Substitutions in a nanobody against a bacterial VOC family protein

The target is a bacterial VOC family protein: MPAQLNHTIVWCHDKMQSSAFVADILGLPAPRQFMHFQVVDLDNGVSLDFMEKEGDVALQRYAFLIGEDEFDTVFERISAAGPYWADPPCSKPGEINRHDGGRGVYFADPNGHLLEVITRPYG

The starting nanobody, numbered sequentially along its chain, is: EVQLVESGGGLVQAGGSLRLFCAASGFPVEFYNMAWLRQAPGKRREWVALITVLGYISYAKSVKDRFTISRDNAKNTVSLQMNSLKPEDTAIYFCAKRDIADLGAALSWGQGTQVTVSS

Co-folded model of the target and the binder:
Amino acid sequence: MPAQLNHTIVWCHDKMQSSAFVADILGLPAPRQFMHFQVVDLDNGVSLDFMEKEGDVALQRYAFLIGEDEFDTVFERISAAGPYWADPPCSKPGEINRHDGGRGVYFADPNGHLLEVITRPYG
Amino acid sequence: EVQLVESGGGLVQAGGSLRLFCAASGFPVEFYNMAWLRQAPGKRREWVALITVLGYISYAKSVKDRFTISRDNAKNTVSLQMNSLKPEDTAIYFCAKRDIADLGAALSWGQGTQVTVSS
Repeated sequence: MPAQLNHTIVWCHDKMQSSAFVADILGLPAPRQFMHFQVVDLDNGVSLDFMEKEGDVALQRYAFLIGEDEFDTVFERISAAGPYWADPPCSKPGEINRHDGGRGVYFADPNGHLLEVITRPYG
Repeated sequence: EVQLVESGGGLVQAGGSLRLFCAASGFPVEFYNMAWLRQAPGKRREWVALITVLGYISYAKSVKDRFTISRDNAKNTVSLQMNSLKPEDTAIYFCAKRDIADLGAALSWGQGTQVTVSS
């Protein structure tokens, strides 16, 4: 059987705040508790397991594929939450990109992780 | 060019207060996780306080409730208010920028400002 990603850890300062942020931005169900994690389930069966850490959190990057019909609603939430950029690192602030025939935008989560939504895969 | 210049250090008696300032140039502080670090003689550099892009704030246990980090986006500065100072707070204090594109692999920091707390 080909390998499939099943879950990954998102390190954070506050798992309730961090998991709720991602779920709200993406329009996903409320996070659920599992062991020490707050868990956000993605539509493709992968889960993000938010785990708290004190001190500096090493930055992580995540890109989420969403439908073109969802982009405007998701983008409204992203733009209301804080700064956003068309390209990394912090390039073209206040813009979105149209790479690969879709739309995409970068933004930060509460921990400073670099998140991205795209409507078409790159490449 | 990215530059960070710390100031506001000095000599203070135990129980006293100091306010440190970090003047940043070459980048907007609001787009980066910003931190204060410190290094006491003969010790490793350690985390003191953090403010993230979205304004989440975290402190080392040893300084929690005594120190307050803040950010002024208009002046492009980060500050550290230090209250109830103790001799163990004696250190060189550094302002640091976390490069978001480098996934935390590199920190940029200034030359530091000396804080000395006498008993």

Every structure and binding outcome here is computed, not measured.

Does Ser58Asp/Leu103Val loosen the binder's hold on the target?

Prediction: Yes, the hold weakens, and the starting design remains the baseline. Ser58 in CDR2 only grazes target His13, as Leu103 in CDR3 does target Leu59. The mutant cannot be placed reliably on the target, so its contacts offer no explanation.

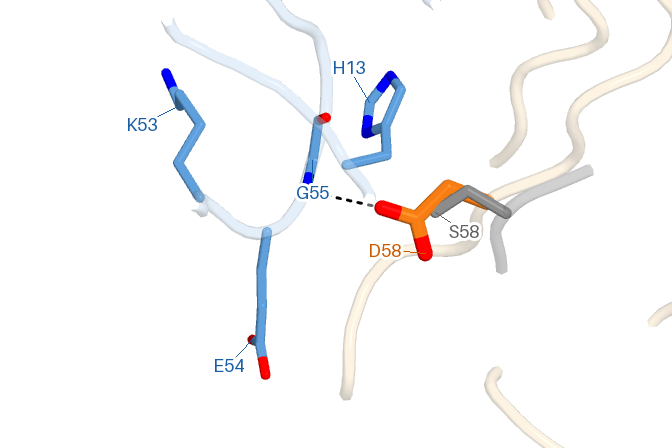
Ser58Asp near target His13 and Glu54, with the old side chain gray, the new one orange and target residues blue. Dashes in these pictures mark polar contacts in a single prediction; the text counts only contacts that most of the models share.

Can you say whether Leu54Trp/Ser58Gln raises binding?

Prediction: It lowers binding, and the baseline stays. Leu54 in CDR2 nestles against target Phe21, Ala108, Asp109 and Pro110. Tryptophan may be too bulky there, but the mutant's placement is uncertain, and Gln58 could also contribute.

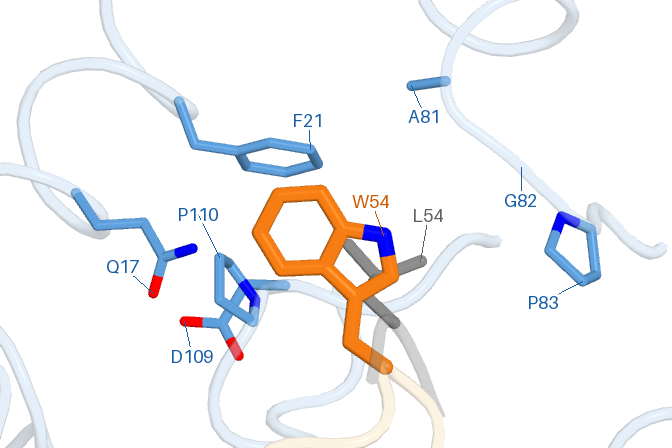
Leu54Trp among target Phe21, Asp109 and Pro110.

Does Arg98Lys/Leu107Tyr improve complementarity at the interface?

Prediction: Yes, binding improves greatly, and this mutant becomes the baseline. In CDR3, Lys98 keeps arginine's salt bridge to target Asp56, hydrogen-bonds to the target's Val57 backbone and rests against its Leu59. Leu107 has no lasting contact, whereas Tyr107 lies against target Asp56 and hydrogen-bonds to it. Framework Trp47 also reaches target His13. Pairing the acidic residue with both a cation and a hydroxyl plausibly helps, though neither substitution is tested alone.

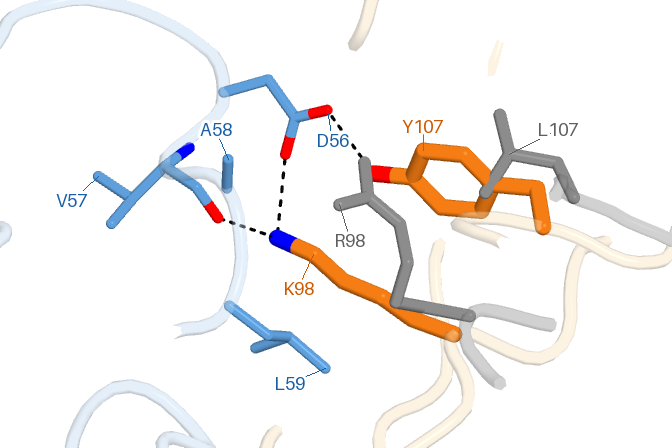
Arg98Lys/Leu107Tyr beside target Asp56, Val57 and Leu59.

Would Ile100Met/Tyr107Arg be preferred over the baseline for engaging the target?

Prediction: No, the baseline binds better and is kept. Ile100 in CDR3 sits against target Leu59 and Leu114, while the more flexible methionine only brushes target Leu59 and Arg61. Arg107 gives up tyrosine's contacts with target Asp56 despite its complementary charge, and binder Asp102 loses a salt bridge to target Arg61.

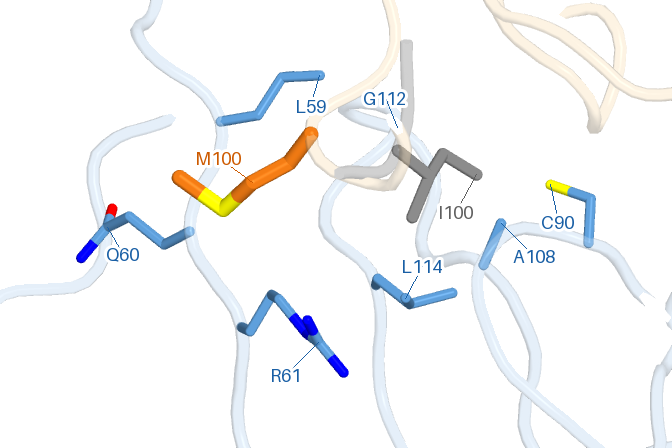
Ile100Met among target Leu59, Arg61 and Leu114.

Is Asp102Val/Leu103Pro expected to enhance or reduce affinity?

Prediction: It enhances affinity, and both CDR3 substitutions join the baseline. Val102 forfeits the salt bridge to target Arg61, but Pro103 leans on that arginine, where leucine has no stable contact. Binder Leu50 gains contact with target His13, and binder Ile100 with target Gly112, while binder Asn33 shifts its hydrogen bond from the target's Gly112 backbone to that of Asn111. Proline may stiffen the loop in a useful shape, although valine's share is unknown.

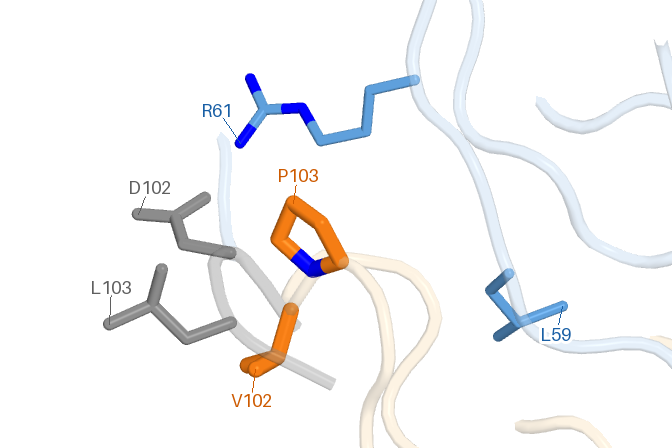
Asp102Val/Leu103Pro near target Leu59 and Arg61, with the old binder superimposed on the new pose.

What verdict would you give Lys98Gly/Gly104Val?

Prediction: Strongly unfavourable; binding drops sharply, and the baseline stands. Gly98 has no side chain to pair with target Asp56 or cover target Leu59. Val104 loses the backbone-to-backbone hydrogen bond that Gly104 makes with that leucine, perhaps because valine cannot adopt glycine's conformation. New contacts elsewhere in CDR3 apparently fail to compensate.

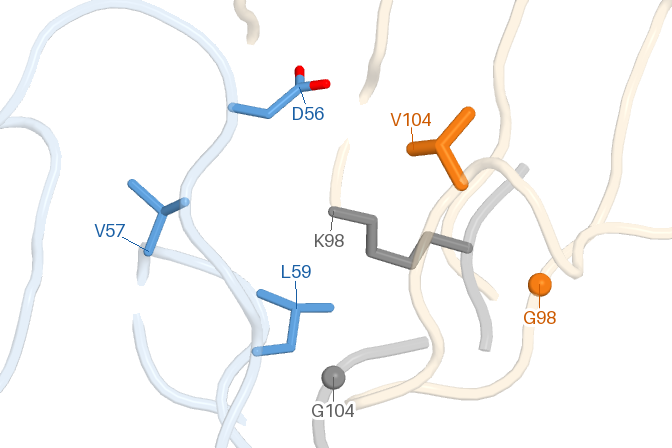
Lys98Gly/Gly104Val beside target Asp56, Val57 and Leu59.

Does Tyr56Glu/Ile100Val reduce how well the binder holds on?

Prediction: Yes, by a wide margin, so neither substitution is kept. Glu56 in CDR2 retains tyrosine's contacts with target Gln17 and Pro110 and adds a hydrogen bond to the glutamine. Val100 still meets target Leu59 and Leu114, but trades the target's Trp85, Cys90 and Gly112 for its Gln60 and Arg61. Both smaller side chains probably bury less nonpolar surface.

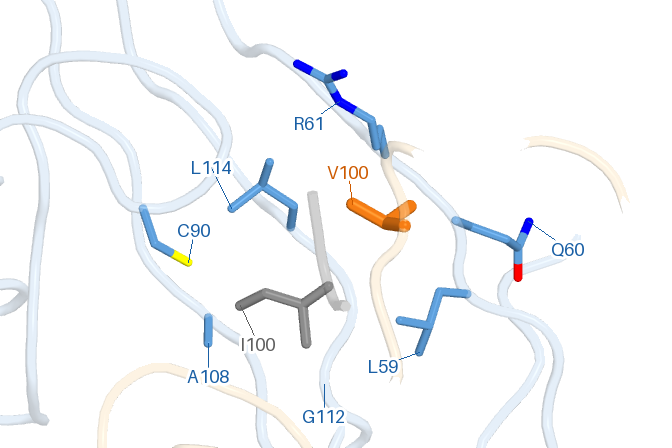
Ile100Val among target Leu59, Gln60, Arg61, Cys90 and Leu114.

Would you say Leu50Gly/Thr52Ile raises binding?

Prediction: It doesn't; binding falls steeply, and the baseline is unchanged. In CDR2, Gly50 loses leucine's contact with target His13. Ile52 touches target Pro110, Asn111 and Gly112, but lacks the hydroxyl that lets threonine bond to the Pro110 backbone. Either loss could account for the fall.

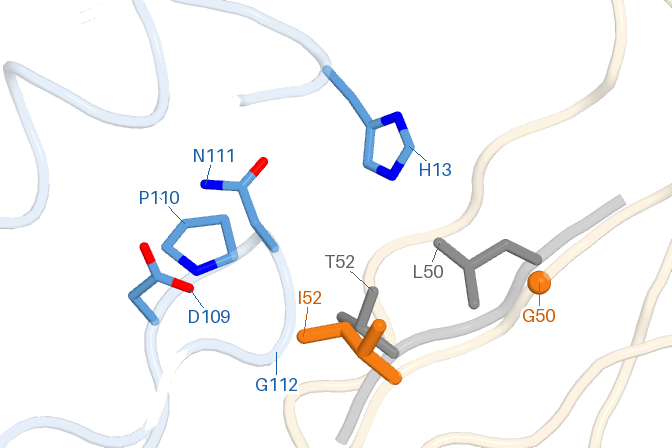
Leu50Gly/Thr52Ile near target His13, Pro110, Asn111 and Gly112.

Does Tyr56Trp/Ile100Trp make the two surfaces fit better?

Prediction: No, binding worsens, and the baseline stays. Trp56 leaves target Gln17 and Pro110 for His13. Trp100 keeps most of isoleucine's partners, reaches target Ala108 and makes a backbone hydrogen bond to target Arg61. However, binder Leu50 and Thr52 lose their packing against target His13 and Pro110, respectively, suggesting that the larger rings unsettle CDR2.

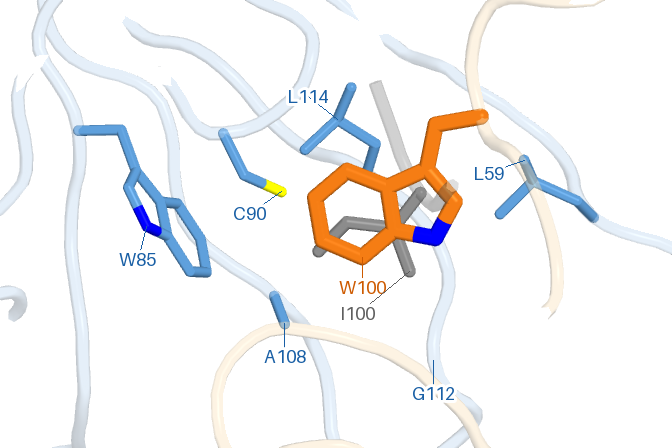
Ile100Trp among target Leu59, Trp85, Cys90 and Leu114, with the old binder superimposed on the new pose.

Would Asn33Thr/Ser58Arg be chosen over the baseline?

Prediction: No, the baseline binds better. Like serine, Arg58 touches target His13, and it adds a hydrogen bond to that residue's backbone and a salt bridge to target Glu54. But Thr33 in CDR1 loses asparagine's bond to the target's Asn111 backbone, and binder Leu50, Leu54 and Ile100 each shed some packing. These losses seem to outweigh the new polar contacts.

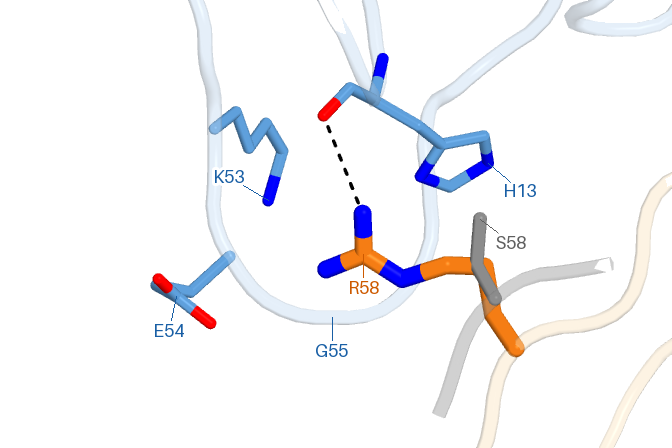
Ser58Arg beside target His13 and Glu54.

Should we expect Lys98Arg/Val102Asp to enhance or reduce affinity?

Prediction: It enhances affinity, so these two starting residues return in the new baseline. Arg98 keeps the contacts with target Asp56 and Leu59 and hydrogen-bonds to the target's Val57 backbone, which lysine no longer does at this stage. Binder Pro103 also reaches target Leu59. Arginine's broad, donor-rich tip may suit this loop. Neither Val102 nor Asp102 holds a stable contact here, though an indirect effect remains possible.

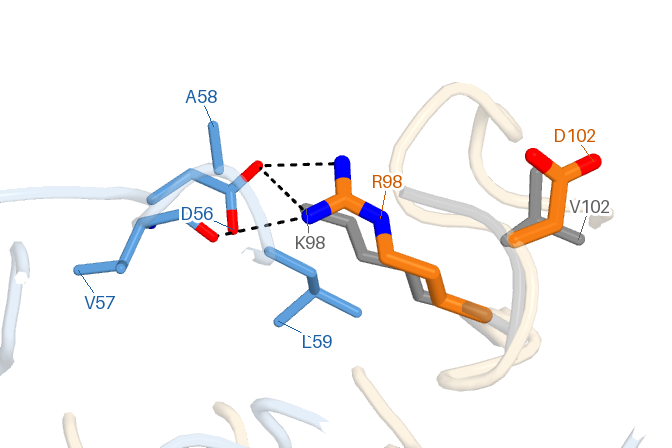
Lys98Arg/Val102Asp with target Asp56, Val57 and Leu59.

How would you judge Thr52Ser/Val53Ile for binding?

Prediction: Very unfavourable; binding goes far down, and the baseline is retained. Ser52 preserves the hydrogen bond to the target's Pro110 backbone but, lacking threonine's methyl, loses packing against Pro110 and Asn111. Ile53 keeps target Pro83 and exchanges Ala108 for Trp85. Binder Phe31 parts from target Trp85 and Pro93, and binder Ile100 from target Leu114. Such disruption from conservative substitutions suggests a close fit at CDR2.

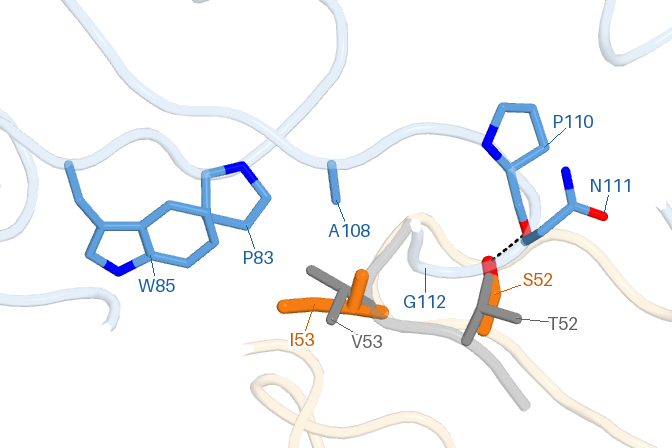
Thr52Ser/Val53Ile among target Pro83, Trp85, Ala108 and Pro110.

Does Tyr56Phe/Pro103Leu weaken the binder's grip?

Prediction: Yes, severely, and the baseline stays. Without the hydroxyl, Phe56 keeps target Gln17 but leaves Pro110 for His13 and Asp14. Leu103 loses proline's contacts with target Leu59 and Arg61, and the backbone of binder Ala101 stops bonding to that arginine. A displaced ring and a looser CDR3 may both contribute.

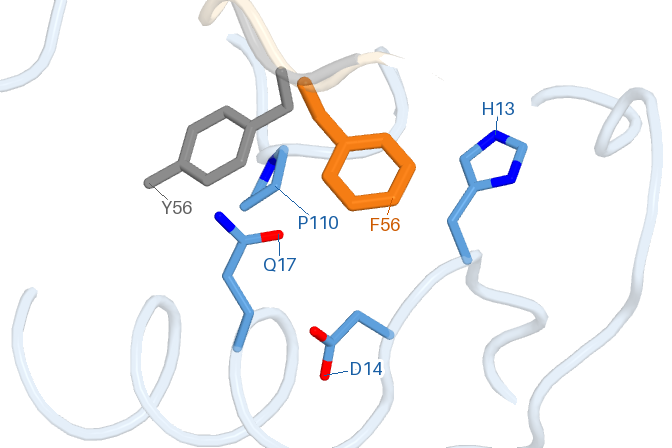
Tyr56Phe near target His13, Asp14, Gln17 and Pro110.

Can you tell whether Ile100Gly/Pro103Arg raises binding?

Prediction: It lowers binding greatly and is not carried forward. Ile100 spans target Leu59, Trp85, Cys90, Gly112 and Leu114, whereas glycine merely skims Leu59. Arg103 finds no lasting partner in place of proline's contacts with target Leu59 and Arg61. Uncovering a hydrophobic patch while making the loop more flexible is the likely cost.

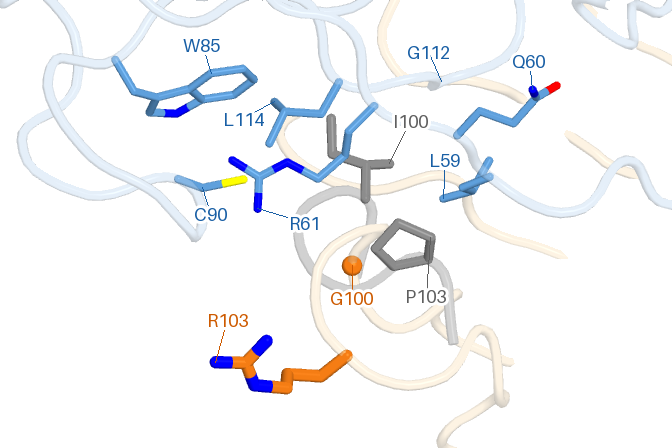
Ile100Gly/Pro103Arg among target Leu59, Arg61, Trp85 and Leu114.

Does Glu30Arg/Ala101Ser improve complementarity with the target?

Prediction: No, binding is about the same, and the baseline stands. Position 30 in CDR1 only grazes target Pro83 with either charge. Ser101 in CDR3 keeps alanine's contact with target Pro89 and adds Cys90, but loses its backbone hydrogen bond to target Arg61, possibly an even trade.

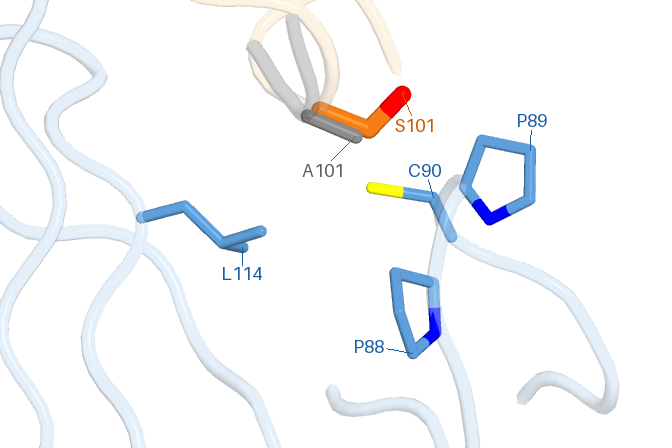
Ala101Ser beside target Pro89 and Cys90.

The best design overall differs from the start by Leu103Pro/Leu107Tyr and is predicted to bind far better, with a confidently modelled interface: EVQLVESGGGLVQAGGSLRLFCAASGFPVEFYNMAWLRQAPGKRREWVALITVLGYISYAKSVKDRFTISRDNAKNTVSLQMNSLKPEDTAIYFCAKRDIADPGAAYSWGQGTQVTVSS

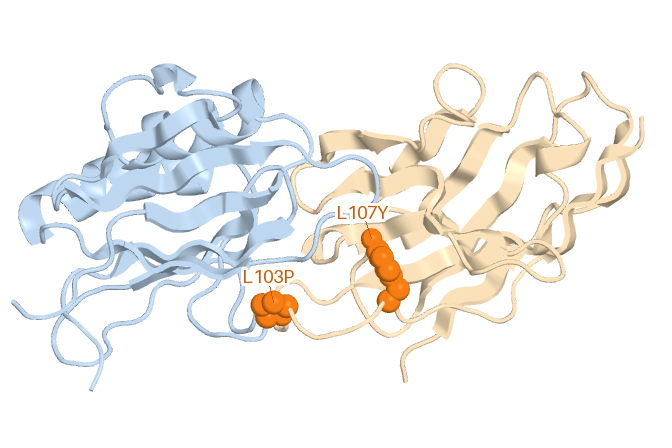
The whole final complex, with the target pale blue, the binder pale orange and side chains that differ from the start as orange spheres.

In CDR3, the predictions favour a positive residue at 98, arginine in the best design, together with Tyr107, both engaging target Asp56. They favour isoleucine at 100 for the target's hydrophobic patch of Leu59, Trp85, Cys90 and Leu114, proline at 103 against target Leu59 and Arg61, and glycine at 104.

In CDR2, they favour Leu50 against target His13, Thr52 with both its hydroxyl and methyl at target Pro110, modest aliphatic side chains at 53 and 54 around target Ala108, and Tyr56 across target Gln17 and Pro110. Binder Asn33 bonds to the target's Asn111 backbone. Binder Phe31, Trp47 and Lys61 also make modelled contacts but are never varied, while positions 30, 101 and 102 appear more tolerant.

Because the substitutions come in pairs, these preferences are inferences. The predictions argue against replacing contacting side chains with glycine, putting tryptophan at 54, 56 or 100, and giving up close nonpolar packing for an extra hydrogen bond or salt bridge.